Designing a minibinder against 40S ribosomal protein S7

The binder covers a patch of 40S ribosomal protein S7 formed by the target's N-terminal strand and a neighbouring helix. Hydrophobic side chains fill the space between them, and charged ones line the exposed side of the helix.

Target sequence: MKFTLQEIDAGSKKAIVISVPVPQLRSYQKIQSRLVRELEKKFSGKHVVIVANRRILPKPSRKMRNKMKQKRPRSRTLMAVHDAILEDICFPGEIIGKRIRVKLDGSKLIKVHLDKNQQTNVEHKVDTFQHVYKKLTGKDVVFEFPENVL

Starting binder, 93 residues: DDEIFFDADDDDDYYDYSEERREFLRLFKRLMGSESEEFDEEILEQLVDLIIDDEKLFIFLIVAIIFNANKYPERTERFADAIFDLFDERAAQ

This is the structural model for those sequences.
Amino acid sequence: MKFTLQEIDAGSKKAIVISVPVPQLRSYQKIQSRLVRELEKKFSGKHVVIVANRRILPKPSRKMRNKMKQKRPRSRTLMAVHDAILEDICFPGEIIGKRIRVKLDGSKLIKVHLDKNQQTNVEHKVDTFQHVYKKLTGKDVVFEFPENVL
Amino acid sequence: DDEIFFDADDDDDYYDYSEERREFLRLFKRLMGSESEEFDEEILEQLVDLIIDDEKLFIFLIVAIIFNANKYPERTERFADAIFDLFDERAAQ
Repeated sequence: MKFTLQEIDAGSKKAIVISVPVPQLRSYQKIQSRLVRELEKKFSGKHVVIVANRRILPKPSRKMRNKMKQKRPRSRTLMAVHDAILEDICFPGEIIGKRIRVKLDGSKLIKVHLDKNQQTNVEHKVDTFQHVYKKLTGKDVVFEFPENVL
Repeated sequence: DDEIFFDADDDDDYYDYSEERREFLRLFKRLMGSESEEFDEEILEQLVDLIIDDEKLFIFLIVAIIFNANKYPERTERFADAIFDLFDERAAQ
């Protein structure tokens, strides 16, 4: 089983990103929470992010479309993989919404709305999440905790 | 139980293959592959002794836990609780 470790400069702190080749991380939330806590105790002064390593399948060309026996799963598209990476990064925060804004220079900014229930656990890490997501995907993101009404 | 493994050895380009990694795998396989519900305390202590001052082996432990949690979720959770409780005991001294 291949895994990778990467240290990223996340502004005022450094971040350790561990990419693990598992099908998903969400089914192991109790274990994942304990593992992140133990890692951050060991690497004091650094934030730890665990992501599942996912392969992005290319969009089929018109020429190749008829030769393929199986359709590309939606879970393997660029957008779906980037969405899944975002969910992994912000653990234990839960994404309740996203908004895309186009900046004046034409670049895009993703505003991610996180569930307020976890705000105290993740709000100190949001700068790290932004830098990690930019490094892994090239996309700009900011995190907000809007008032949540059932 | 002889199916409890992970293939970190196939990717030497990311981490040095070392005698410490071989010893880690031997101890881990004995703990996870045992049919006993109880983890051998002596083997757990040996594993903690091996890892406690080695950041690379600590990450290796974390990855081994994640990999095995997919196949053996309940035993892996019990193992994680047992070994990290030992780490906490050592830190309290």

At the start, the binder's third helix lies over target residues including Phe3, Leu35 and Leu39, while acidic residues on its fourth helix pair with target Lys30, Arg34 and Lys41. All structures and binding outcomes here are computed, not measured. Each step mutates the incumbent, the best design so far, and is compared with it.

1. I62F+P73Y leaves a weaker predicted binder. In the incumbent, Ile62 on the third helix rests against target Leu35 and Leu39, and Pro73 on the fourth only grazes target Ile31. The variant cannot be placed reliably on the target, so its contacts are unknown. A ring at 62 may crowd the leucines, but either mutation could be responsible, and neither is kept.

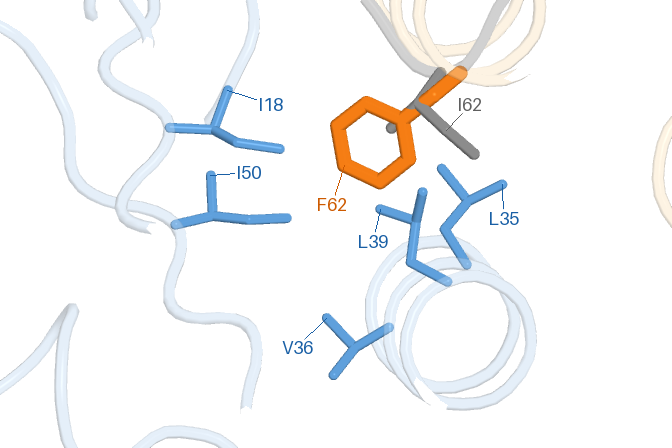
I62F near target Leu35 and Leu39, with the old side chain in gray, the new one in orange and target residues in blue. Throughout, dashed lines are the polar contacts of just the one model drawn; a bond that most other predictions lack is treated as absent in the text.

2. Put simply, D53G is predicted to make the binder stick just about as before. This loop position only brushes target Lys42, whether it holds aspartate or glycine, so the acid probably contributes little. Binder Ile52 loses its backbone hydrogen bond to Lys42 and Phe58 loses contact with target Glu38, at no evident cost. The incumbent stays.

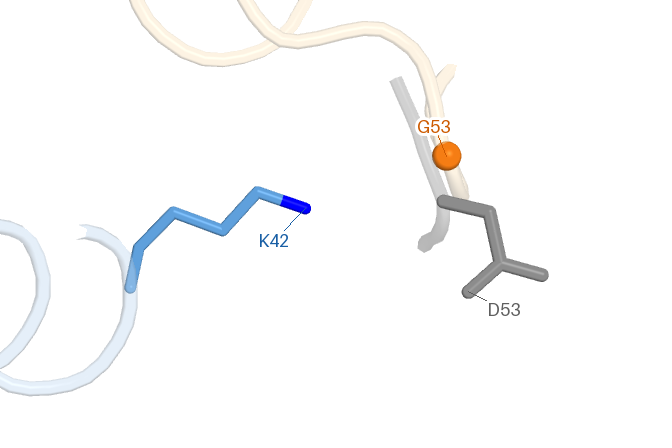
D53G beside target Lys42.

3. Once D7E is in the sequence, expected affinity is essentially unchanged. Asp7, in a binder loop, hydrogen-bonds to the backbone of target Met1, whereas the longer glutamate finds no lasting partner. That bond appears dispensable, and Asp7 remains.

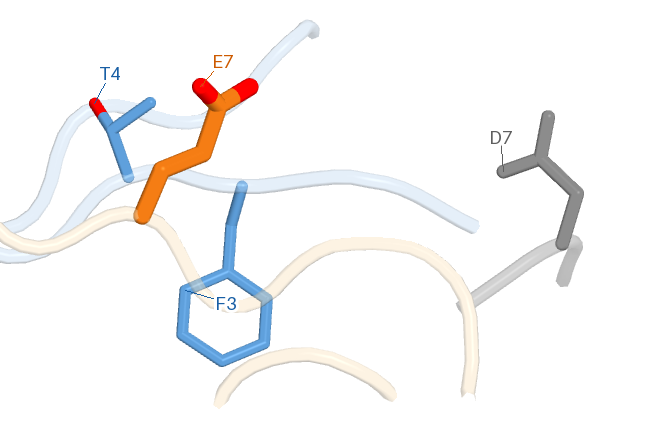
D7E near target Phe3 and Thr4, with the old binder laid onto the new pose.

4. F58I+V63I leaves a much weaker binder in the prediction. Both positions are on the third helix, where Phe58 lies against target Glu38, Leu39 and Lys42, and Val63 meets target Phe3. No dependable binding arrangement emerges for the variant. Losing the broad ring at 58 is a plausible cause, though the two mutations are not separated. Both are dropped.

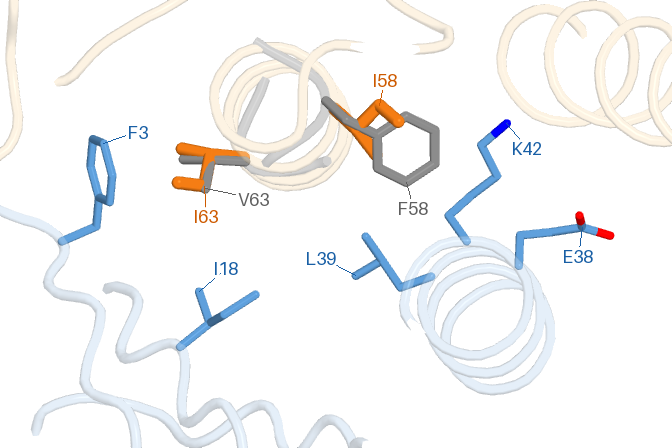
F58I+V63I with target Phe3, Ile18, Glu38, Leu39 and Lys42.

5. A69M+F84H is predicted to make the binder stick far less tightly. Before the change, Ala69 on the third helix touches target Tyr28, and Phe84 on the fourth covers target Arg34, Leu35 and Glu38. Afterwards, the binder's position is uncertain. Histidine is smaller and more polar than phenylalanine and may cover Leu35 poorly, but the methionine could also be at fault. The incumbent is unchanged.

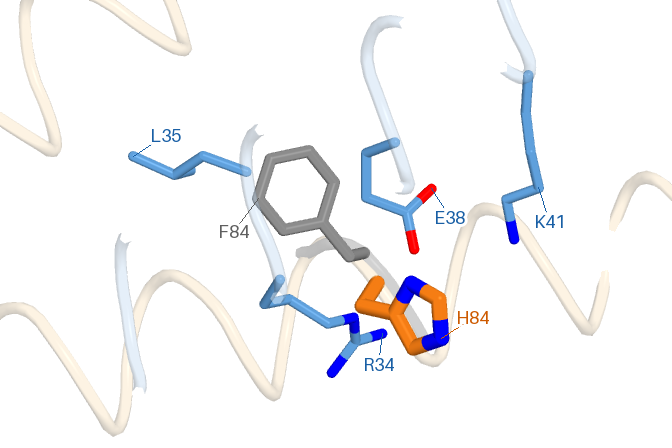
F84H near target Arg34, Leu35 and Glu38, with the variant laid onto the earlier design's pose.

6. With V63F in the sequence, computed affinity is much higher. Like the valine, Phe63 contacts target Phe3, but it offers a larger, aromatic surface. Binder Ile66 and Phe67 now reach Phe3 too, while giving up target Ile50 and Met1 respectively. The gain probably comes from a better-filled hydrophobic cluster around Phe3. This variant becomes the incumbent.

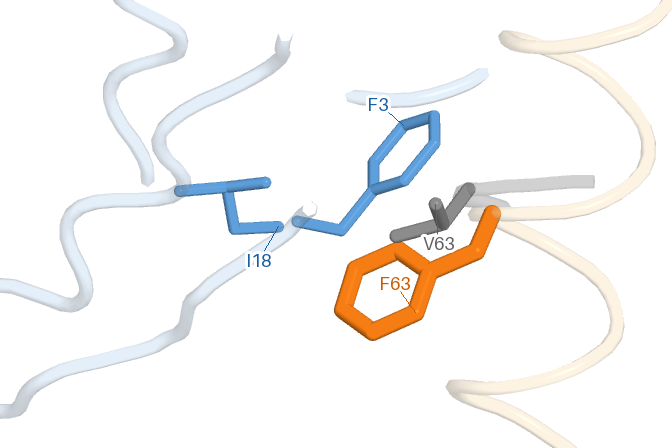
V63F with target Phe3 and Ile18.

7. F58A leaves a far weaker predicted binder. The incumbent's Phe58 lies across target Leu39 and Lys42, and with alanine there the model finds no convincing way to seat the binder. A methyl group presumably cannot cover the leucine and the lysine's hydrocarbon stem. This single mutation shows that the side chain at 58 matters, and makes F58I the likelier cause of the loss in step 4. Phe58 is retained.

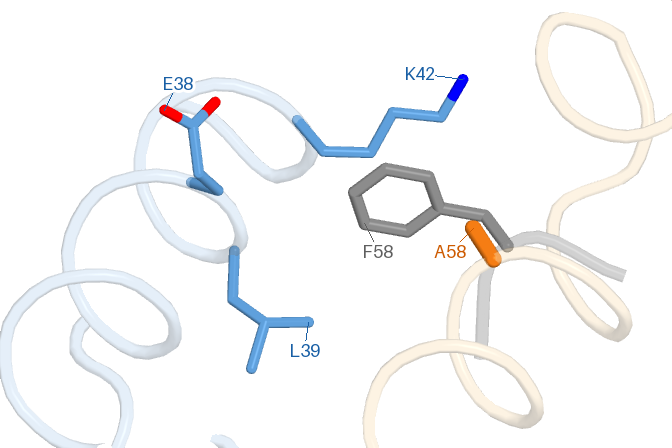
F58A near target Glu38, Leu39 and Lys42, with the variant laid onto the earlier design's pose.

8. In short, A69L+D88E is expected to make the binder hold less tightly. Leu69 keeps the alanine's contact with target Tyr28 and adds Ile31, and binder Phe67 regains target Met1. On the fourth helix, Glu88 forms salt bridges with target Arg34 and Lys41 just as Asp88 does, and also sits near the like charge of target Glu38. These contacts do not explain the decline, and the pair is discarded.

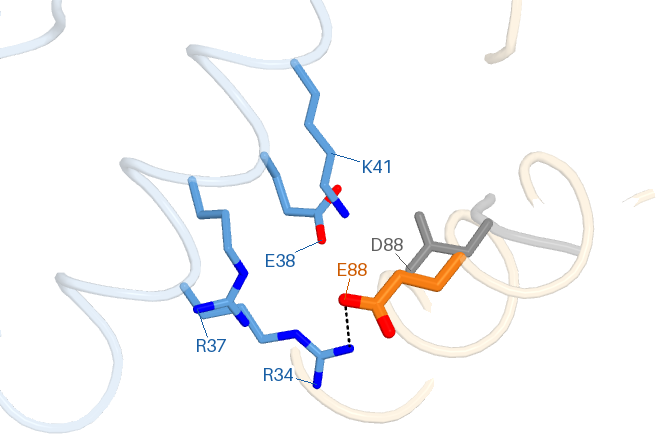
D88E with target Arg34, Arg37, Glu38 and Lys41.

9. Once D9E+F84I is in place, predicted affinity is much lower. Asp9 is a binder loop residue with no stable hold on the target, whereas Phe84 spans target Arg34, Leu35 and Glu38. The variant has no trustworthy bound structure. Both replacements of Phe84 so far accompany large losses, which suggests that its flat hydrophobic ring is needed, although neither is tested alone. The incumbent stands.

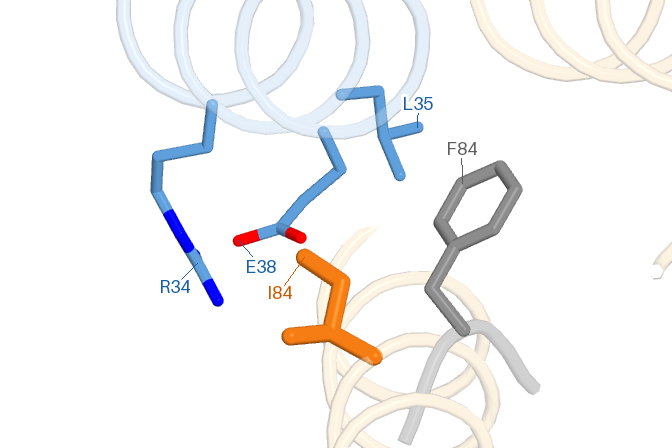
F84I with target Arg34, Leu35 and Glu38.

10. D2L+A69L leaves a stronger binder, as modelled. Asp2, on the binder's first strand, has no regular partner, but Leu2 forms a backbone-to-backbone hydrogen bond with target Leu5. Binder Asp1 now meets target Gln6, and binder Glu3 forms a salt bridge with target Lys2. Leu69 again touches target Tyr28 and Ile31, while binder Glu77 loses its packing against target Lys30.

Leucine suits a strand better than aspartate does, so it may help the binder pair with the target's strand. Neither mutation is isolated, however, and A69L also appears in the weaker variant of step 8. Both pass into the new incumbent.

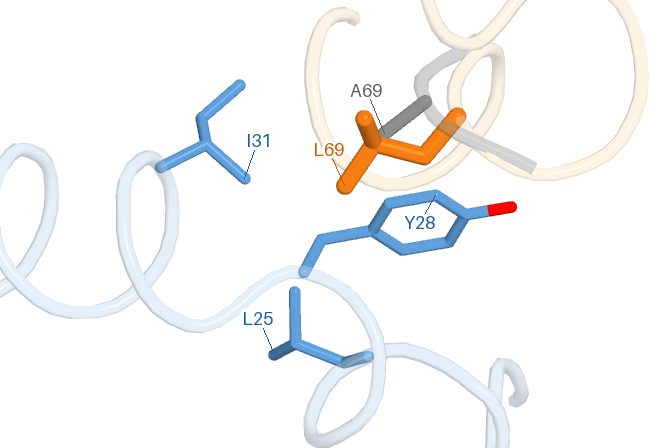
A69L with target Leu25, Tyr28 and Ile31.

11. I4F+F24L is predicted to let the binder stick much as before. On the first strand, Phe4 keeps the isoleucine's backbone hydrogen bond to target Phe3, an interaction that needs no particular side chain. Position 24, on the first helix, makes no sustained target contact with either residue. Some contacts shift along the target helix, including another loss of the bond from binder Ile52 to Lys42, with no net effect. Neither mutation is adopted.

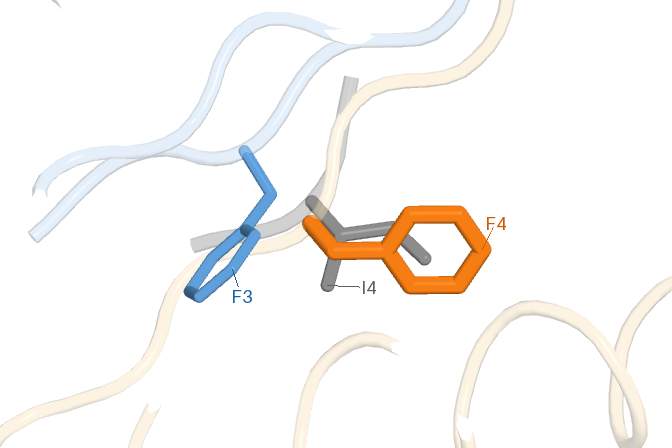
I4F beside target Phe3.

12. With E3Y+F67H in the sequence, expected affinity is lower. Binder Glu3 lies against target Lys2 and Thr4 and pairs with the lysine's charge, but Tyr3 only skims target Thr4 and Leu5. On the third helix, His67 keeps the phenylalanine's contact with target Phe3 and loses Met1. The backbone bonds from binder Leu2 and Ile4 also vanish, as does the contact between binder Asp1 and target Gln6. Disrupted strand pairing is a likely cause, and the incumbent stays.

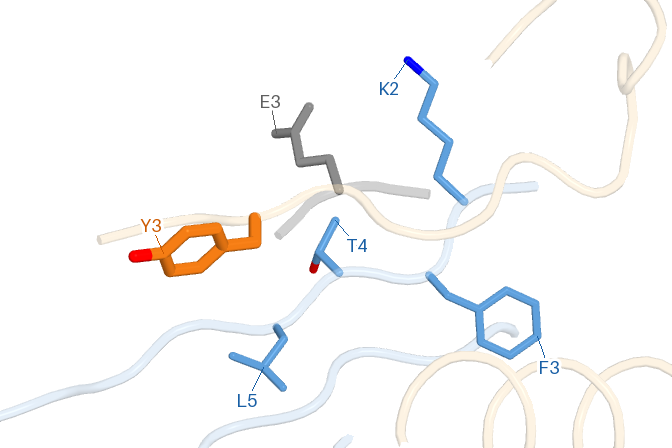
E3Y with target Lys2, Phe3, Thr4 and Leu5.

13. E3Y alone also leaves a weaker predicted binder. This time Tyr3 rests on target Leu5 and bonds to its backbone, but the salt bridge to target Lys2 is gone, and binder Asp1, Leu2 and Ile4 lose the same interactions as in step 12. New contacts, such as binder Asp7 with Lys2, do not compensate. The strand appears to slip out of register, suggesting that Glu3 helps align it. E3Y is thus enough to cause a loss without F67H, and Glu3 is kept.

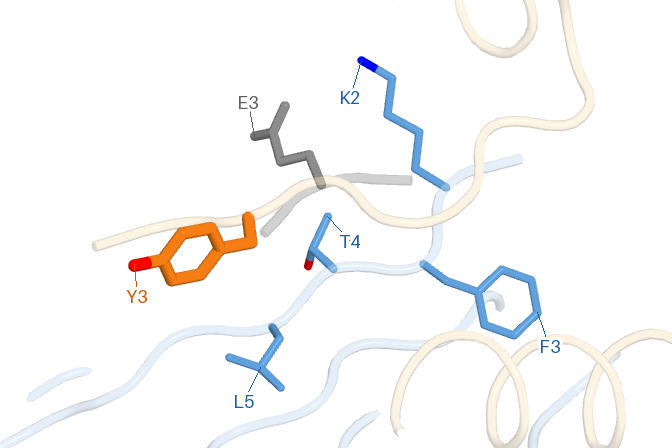
E3Y with target Lys2, Phe3, Thr4 and Leu5.

14. Put plainly, D13Y makes the binder stick less tightly in the model. Neither residue at this loop position engages the target consistently. Elsewhere, binder Ile62 and Ile65 lose target Leu35, and binder Ile66 trades target Val22 for Tyr28. Any effect is probably indirect, and the contacts do not show how it arises. The mutation is set aside.

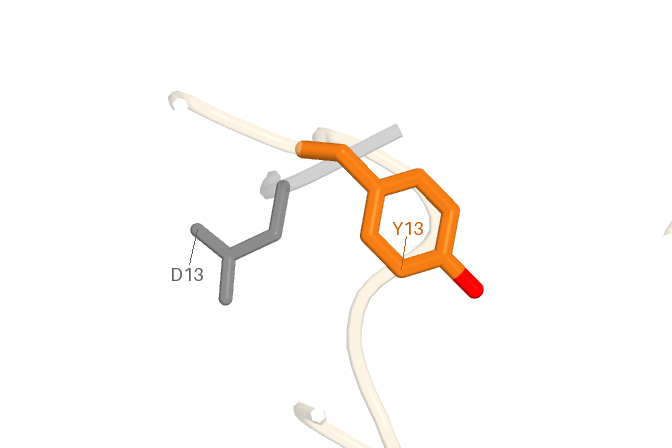
D13Y, with no target residue close enough to be drawn.

15. Once D13Y+A80V is in the sequence, computed affinity is lower. Tyr13 again stays clear of the target. On the fourth helix, Ala80 sits against target Ile31, whereas the bulkier valine only grazes Ile31 and Arg34. Binder Pro73 loses target Tyr28 and binder Phe84 loses Arg34, which could mean that valine nudges the helix away. Since D13Y is unfavorable by itself, the share due to A80V is unknown. Neither is carried forward.

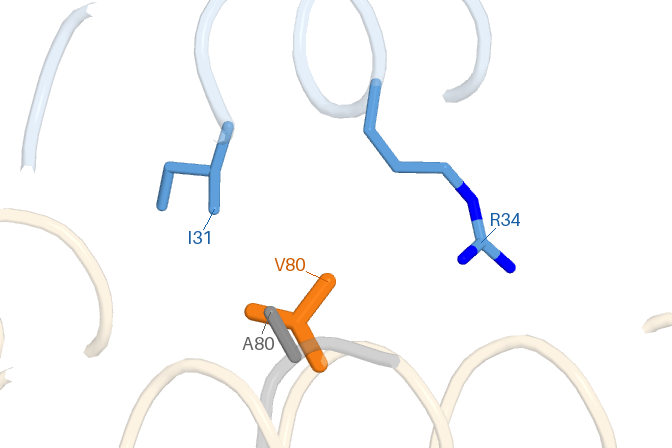
A80V with target Ile31 and Arg34.

16. D54S leaves what is predicted to be a weaker binder. Position 54 lies in the loop before the third helix and has no persistent target contact as aspartate or serine. Binder Ile62 loses target Leu35, Pro73 loses Tyr28, and Ile66 moves from Val22 to Tyr28. The aspartate may help position the helix, but the contacts do not establish this. The incumbent stays.

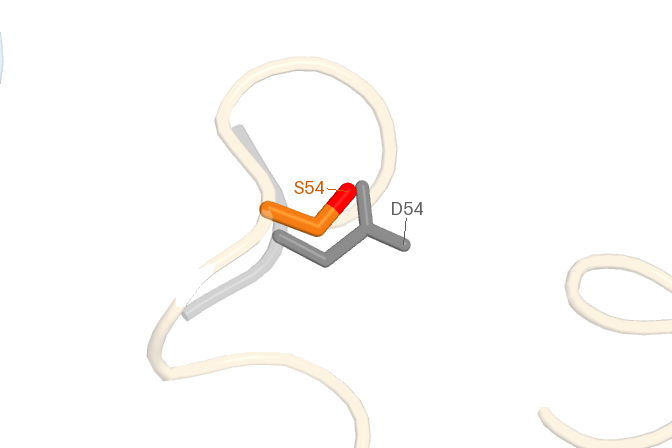
D54S, with no target residue near enough to be shown.

The best design is the incumbent from step 10, carrying D2L+V63F+A69L. It is predicted to bind far better than the starting design, and its interface is modelled with confidence.

Final binder: DLEIFFDADDDDDYYDYSEERREFLRLFKRLMGSESEEFDEEILEQLVDLIIDDEKLFIFLIFAIIFNLNKYPERTERFADAIFDLFDERAAQ

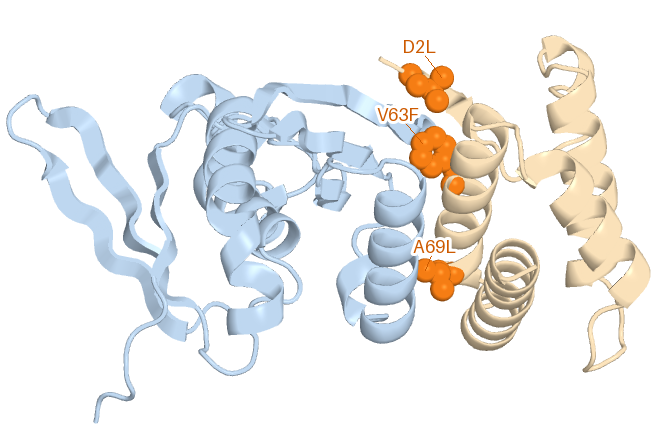
The final complex, with the target in pale blue, the binder in pale orange and the side chains that differ from the start as orange spheres.

Against this target, the predictions favor a hydrophobic helix face with aromatic anchors. Binder Phe63, the clearest single gain, meets target Phe3 and Ile18. Phe58 covers Leu39 and Lys42, and Phe84 covers Leu35 and its charged neighbours, although the evidence at 84 comes only from paired mutations. Binder isoleucines 59, 62, 65 and 66 fill the surface between these anchors, and Leu69 reaches target Tyr28 and Ile31.

At the edges, the favored design pairs a strand with the target's N-terminus through the backbones of Leu2, Ile4 and Phe6, with an acidic residue at position 3 facing target Lys2. Binder Asp81, Asp85 and Asp88 complement target Arg34, and Asp88 also reaches Lys41, though none is tested alone.

The predictions argue against shrinking the rings at binder positions 58 and 84, or putting tyrosine at 3. They also warn against treating loop residues as free to change, since replacing Asp13 or Asp54 lowers predicted binding even though neither holds the target directly.